# Shaping a minibinder against a Rap1a/Tai family immunity protein

The target is a Rap1a/Tai family immunity protein from Methylomonas, or possibly one domain of it. Its site is a mostly helical surface, bordered by loops, that mixes charged and hydrophobic side chains.

Target sequence: MMKFLTKLTKISCALIMSTIVLCECAYANANTPKINEDSVDLQAKIFLDEFVSSDSNTRKAARLYLLGVLDATEGRVWCGFKTLKTATLNEFIFEHMKKLEPTQLERRASVVIEESLKKSFPCREKP

Starting binder, 63 residues: QSELERYAEAYKKRFDPEHIRRKVERFKRENGLEGLSNEEALKYLVEYLLRKHPNFYKEQLEE

Here is the predicted structure of the unmutated complex.
């Protein structure tokens, strides 16, 4: 009696594990960006991965996220819209984030981006 | 190559001149190309960027 029930439990667990693995493989098709309307506290690593994704919709979501951070902080934290093209700012952020240590990539993307902009493009003080 | 020259011109139009100058000069130092003019070295830089990061650069340089 006991050995038979144990064999049934093992078979059931194996079927569940096989189903989970197959479902995960089916979801390997990355057609949906992780950056979306609900992306609060977005990690820098996720931003960077999507910023250079092979999927154009995914890249577009990351570029729009960055544009929002740029627009919200320019003139207050850093300055550059009058003298720098957005393409230059995008390339600067890409180059900066590629060099980040793993612990920095765990931080919020907007915070990391803002800090790098403040350091590199400080606002000029007027007399 | 005509195609590479087109990409190099697109890069010059897309990005800010001072940013381009700093990147080209750094690329020359890192790759032993100090004997080239910045205009010549830009072609090698753009070729490198398109090969290394095609997802980031190709769309931007084809506009």

The structures and binding effects described here all come from computation rather than measurement. Each step makes several replacements in the reference, the best binder up to that point.

## Step 1: K13H, F15W, K23V

Binder K13 makes a backbone hydrogen bond to target K85, F15 rests on target A87, T88 and E91, and K23 forms salt bridges with target E91 and E95. The replacements seem to hurt predicted binding, so the reference stands. H13 keeps the backbone bond and W15 gains hydrogen bonds, but V23 loses the salt bridges, which may be the main cost.

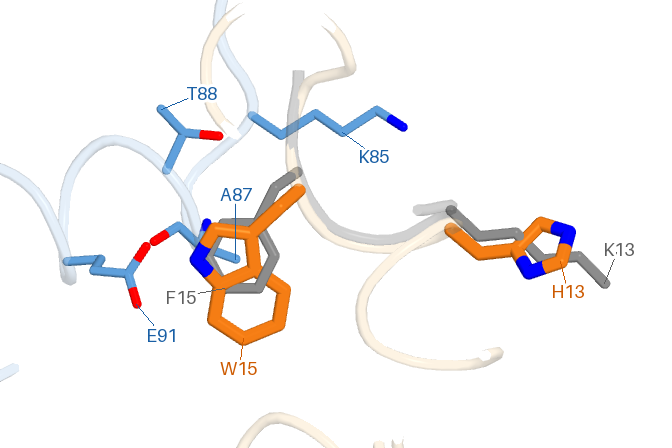
F15W and K13H beside target K85, A87, T88 and E91, with old side chains gray, new ones orange and target residues blue. Only one of the repeated predictions is pictured each time, with dashes for its possible hydrogen bonds; the discussion ignores those that don't recur across predictions.

## Step 2: Y11Q, H19Y, N55F

Binder Y11 and H19 hydrogen-bond to target E91, while loop residue N55 bonds to target V52 and R59. Against the reference, this set sharply lowers predicted affinity and is dropped. The complex cannot be modelled reliably, so disturbed bonding around E91 is only a guess.

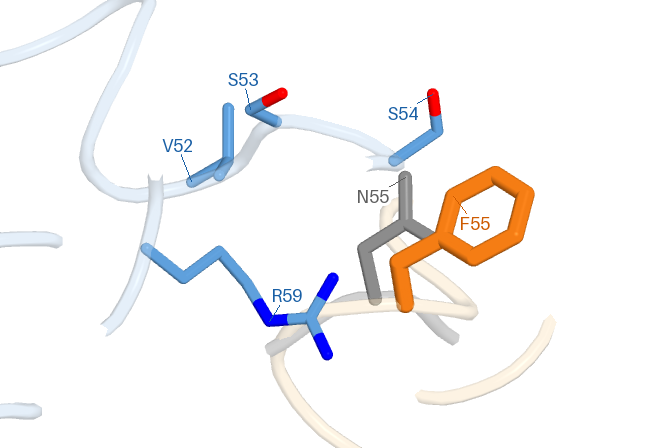
N55F with target V52, S53, S54 and R59.

## Step 3: K23E, R26K, L49I

On binder helix 2, K23 pairs with target E91 and E95, and R26 lies near target K99; L49, on helix 3, grazes E91. The predicted effect is a large loss of affinity, and nothing is kept. K26 remains near K99 and I49 makes no lasting contact. E23 loses the salt bridges and is probably repelled by the target's glutamates.

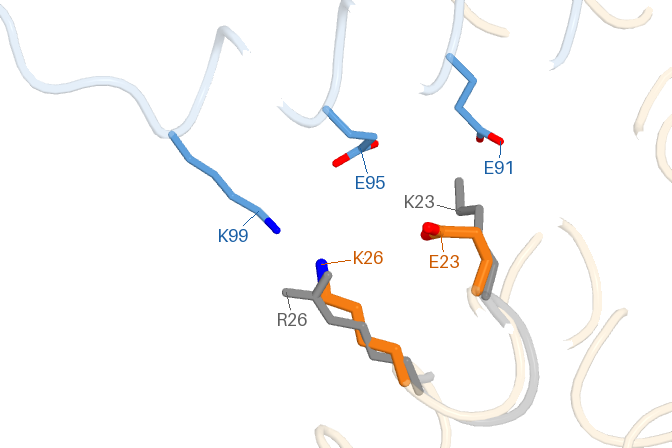
K23E and R26K with target E91, E95 and K99.

## Step 4: K23R, R26K, F56N

Two charge-preserving replacements on helix 2 accompany one at binder F56, which sits against target F51, V52, N90, E91 and F94. Together they appear to compromise predicted binding and are discarded. R23 keeps the salt bridges, but N56 only skims the patch, suggesting that a small polar side chain covers it poorly.

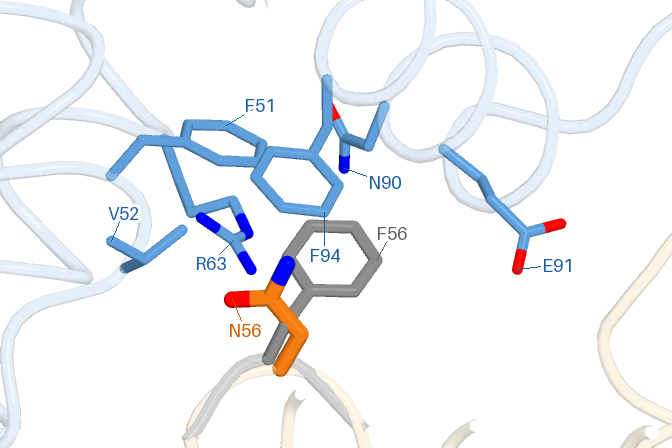
F56N with target F51, V52, N90, E91 and F94.

## Step 5: F15Y, H53Y, N55H

In the binder's loops, F15 covers target A87, T88 and E91, H53 meets target F94 and K98, and N55 bonds to target V52 and R59. Under these replacements, predicted binding is better, and this becomes the reference. Y15 keeps the same partners and Y53 adds packing against V52 and K98, although H55 loses the hydrogen bonds and binder F56 loses some contact. The larger ring at 53 may help, but its share is not isolated.

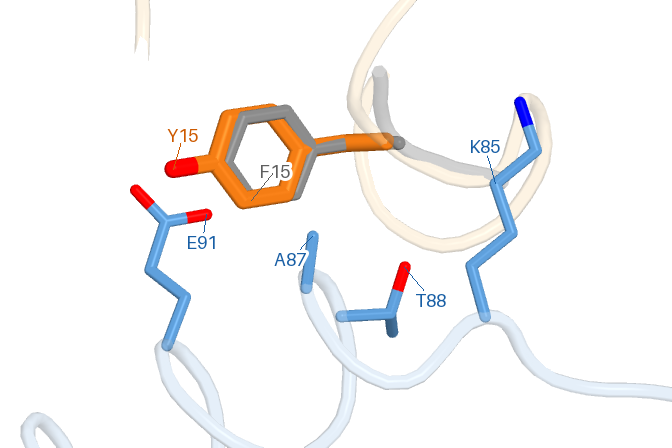
F15Y with target K85, A87, T88 and E91.

## Step 6: R14S, D16E, H19D

Binder R14 touches target A87, D16 hydrogen-bonds to target T88 and the K85 backbone, and H19 bonds to target E91. The set seems to hurt predicted binding badly and is dropped. S14 gains a backbone bond to T88, but E16 and D19 both disengage. The lost hydrogen bonds and a new acid near E91 probably both count.

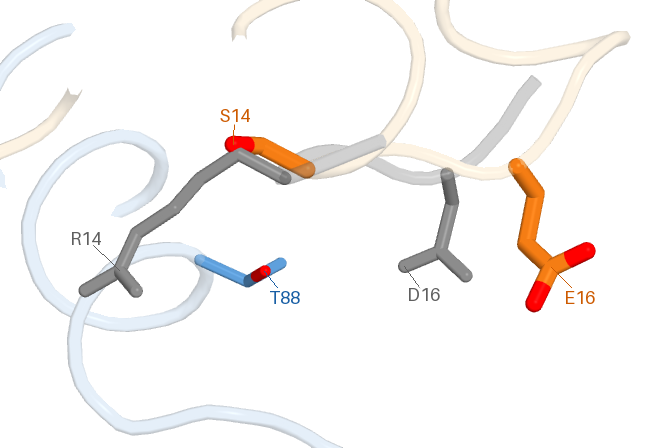
D16E and R14S near target T88, with the old binder laid onto the new pose.

## Step 7: R22F, Y53N, F56L

Binder R22 has no stable partner, Y53 contacts target V52, F94 and K98, and F56 now meets target F51, V52 and R59. Relative to the reference, which stays, the replacements lower predicted affinity. F22 remains uninvolved, L56 still reaches the hydrophobic patch, and N53 retains only F94. Losing the aromatic rings at 53 and 56 plausibly loosens the fit.

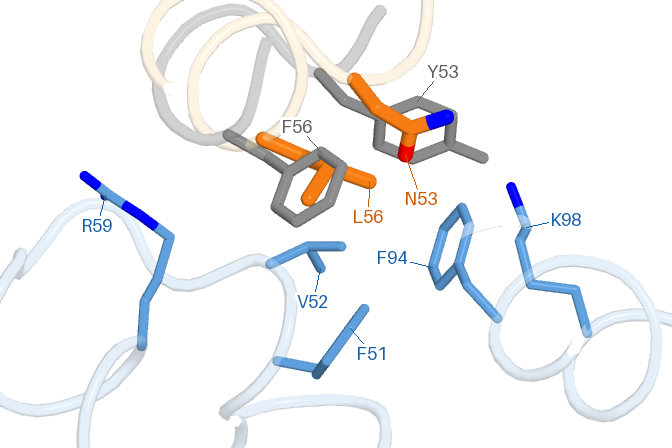
F56L and Y53N with target F51, V52, R59, F94 and K98.

## Step 8: Y11E, Y53H, E59V

Binder Y11 bonds to target E91, Y53 bonds to target K98, and E59 pairs with target R59 and R63. Here computed affinity falls steeply, and the set is rejected. No trustworthy pose emerges, though placing an acid beside E91 and removing salt bridges are both plausible costs.

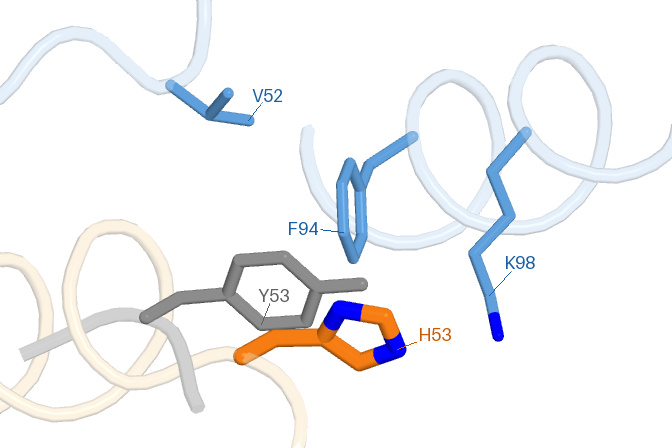
Y53H with target V52, F94 and K98.

## Step 9: R14K, Y15F, K23V

Binder R14 and Y15 lie against target A87, while K23 bridges target E91 and E95. These replacements appear to compromise modelled binding, so the reference holds. K14 and F15 preserve their contacts, whereas V23 again loses its own, pointing to the missing positive charge.

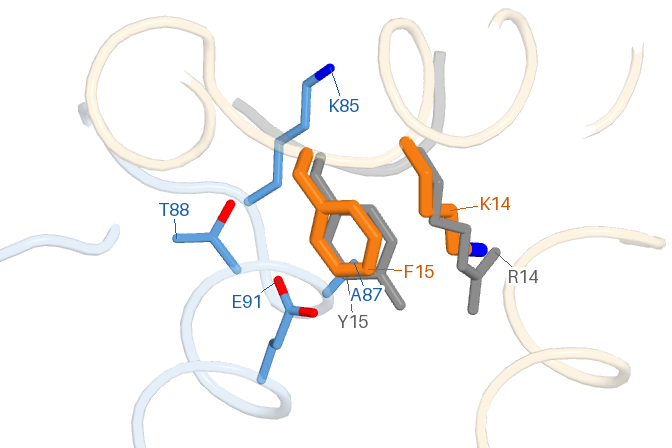
Y15F and R14K with target K85, A87, T88 and E91.

## Step 10: R26L, Y57F, Q60L

In this reference, binder R26 pairs with target E95; on helix 4, Y57 hydrogen-bonds to target E91 and Q60 brushes target R63 and A87. With the replacements, predicted binding is far worse, and none is kept. Neither leucine holds a contact, and F57 still touches E91 but lacks the hydroxyl to bond with it. That bond and the lost salt bridge are the likely costs.

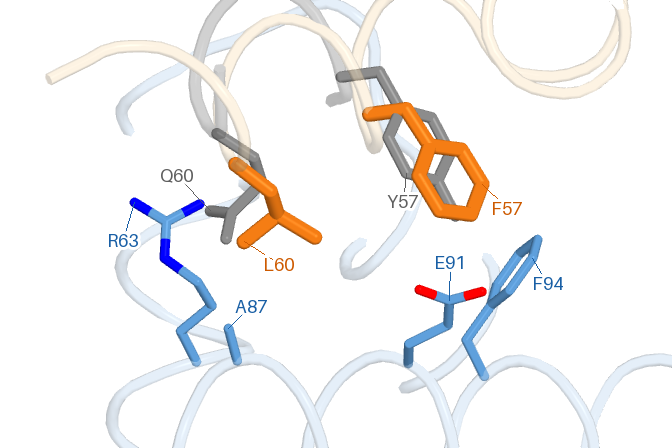
Y57F and Q60L with target R63, A87, E91 and F94.

## Step 11: H19M, R22M, Y57W

Binder H19 and Y57 both hydrogen-bond to target E91, while R22 has no regular contact. The set seems to hurt predicted binding severely and is discarded. The binder shifts, neither methionine engages, and W57 lies against target E91 and F94 without bonding. Binder Y11 also lets go of E91, and new bonds to it from R14 and Y15 apparently cannot compensate.

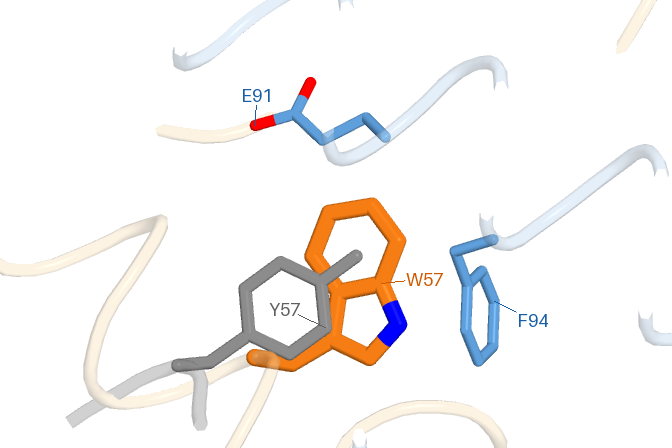
Y57W with target E91 and F94.

## Step 12: K23R, L49N, Q60L

Binder K23 bridges target E91 and E95, while L49 and Q60 make only glancing contact. Compared with the reference, this set raises predicted affinity and is carried forward. R23 pairs with E95 alone, close to target K98; N49 stays marginal and L60 makes no lasting contact. Binder H19 now nestles against target E91 and F92, which may help, but the contacts do not clearly explain the gain.

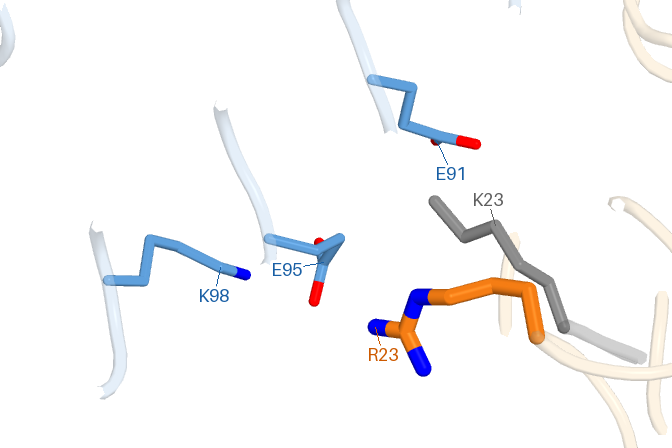
K23R with target E91, E95 and K98.

## Step 13: D16E, H55N, F56I

Binder D16 bonds to target K85 and T88, H55 rests on target S53, S54 and R59, and F56 covers target F51, N90, E91 and F94. The predicted result is much lower affinity, leaving the reference in place. N55 regains its hydrogen bonds, but E16 loses target L84 and its own backbone bond to T88, and I56 trades N90 and E91 for V52. The longer acid, the missing ring or both may be responsible.

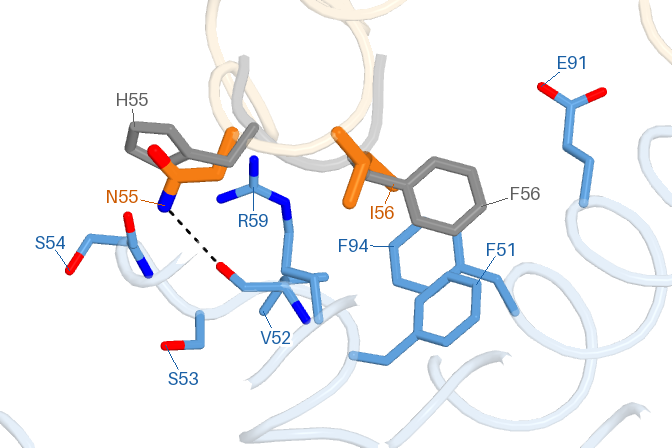
F56I and H55N with target F51, V52, S53, S54, R59, E91 and F94.

## Step 14: Y15V, R23K, R26W

Binder Y15 covers target A87, T88 and E91, R23 pairs with target E95, and R26 sits near target K99. The replacements appear to weaken predicted binding and are dropped. K23 recovers the bridge to E91 and W26 makes no stable contact. V15 no longer reaches E91, suggesting that this position benefits from a ring.

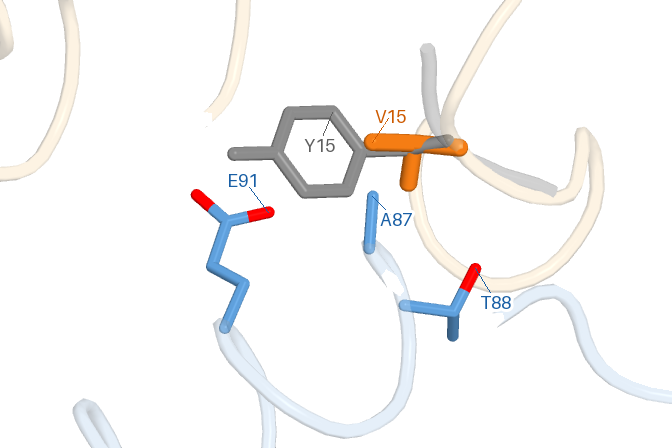
Y15V with target A87, T88 and E91.

## Step 15: H19Q, H55L, F56H

Binder H19 contacts target T88, E91 and F92, H55 lies along target S53 and S54, and F56 occupies the hydrophobic patch. Under this set, computed binding is far worse, and the reference stays. The model cannot place the binder with confidence, so the cause is unresolved.

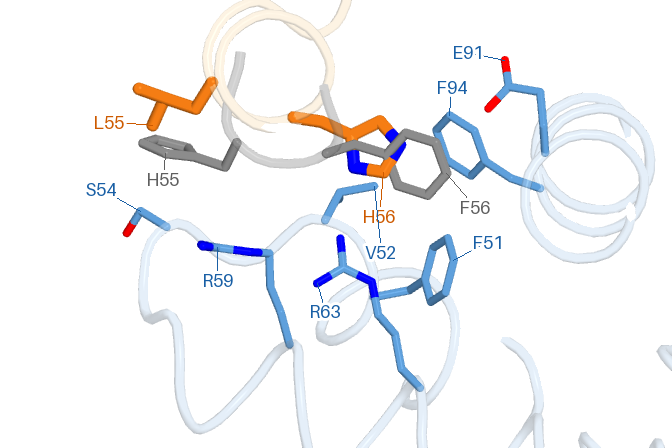
F56H and H55L with target F51, V52, S54, R59, E91 and F94.

## Step 16: D16L, R23Y, K58E

Binder D16 bonds to target K85 and T88, R23 pairs with target E95, and K58 lies near the like-charged target R59. The set seems to hurt predicted binding greatly and is rejected. There is no dependable pose, but leucine cannot make aspartate's side-chain hydrogen bonds, nor tyrosine a salt bridge, which probably outweighs any relief of repulsion.

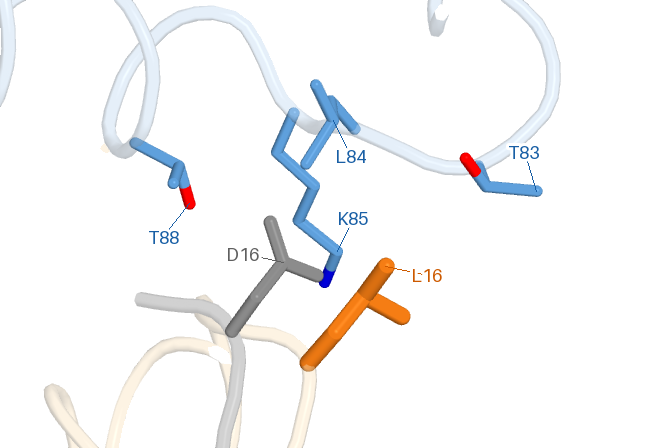
D16L with target T83, L84, K85 and T88.

## Step 17: R14N, Y15F, D16E

Binder R14 and Y15 touch target A87, next to D16 on target L84, K85 and T88. Against the reference, the replacements lower predicted affinity by a wide margin and are not kept. F15 holds its contacts, N14 only grazes the target, and E16 again lacks the backbone bond to T88. The extra methylene may distort this loop's fit.

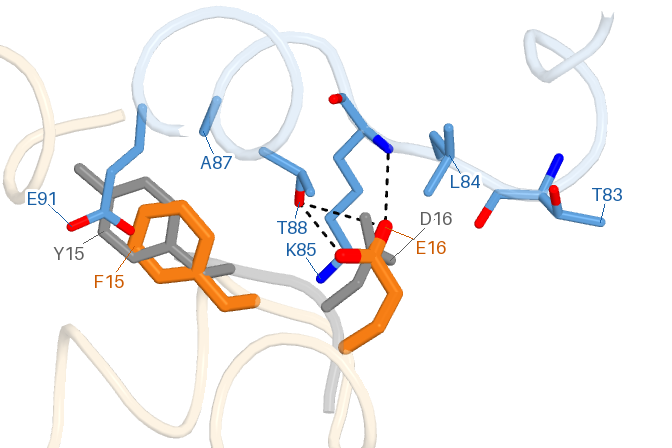
D16E and Y15F with target L84, K85, A87, T88 and E91.

## What this target wants

The best design comes from step 12 and is predicted to bind far better than the start, with a confidently modelled interface. It carries F15Y, H53Y and N55H from step 5, plus K23R, L49N and Q60L.

Final binder: QSELERYAEAYKKRYDPEHIRRRVERFKRENGLEGLSNEEALKYLVEYNLRKYPHFYKELLEE

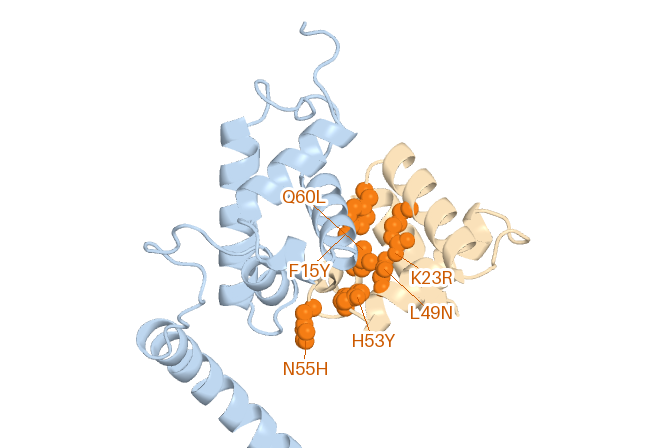
The final complex, with the target pale blue, the binder pale orange and side chains that differ from the start as orange spheres.

Because replacements always come in groups, preferences at single positions are inferences. The predictions favor surrounding target E91 with hydrogen bonds from binder Y11, H19 and Y57, and holding target K85 and T88 with a short acid, D16. Every set that alters one of these binder residues fares far worse.

They also favor an aromatic ring at binder position 15 over target A87, T88 and E91, tyrosine at 53 against target F94 and K98, and phenylalanine at 56 on the patch around target F51. Binder position 23 suits a positive charge facing target E95, while 55 accepts histidine or asparagine.

The changes to avoid, on these predictions, are new acids near target E91, a neutral residue at binder position 23, smaller side chains at 53 or 56, and even such mild-looking replacements as D16E and Y57F.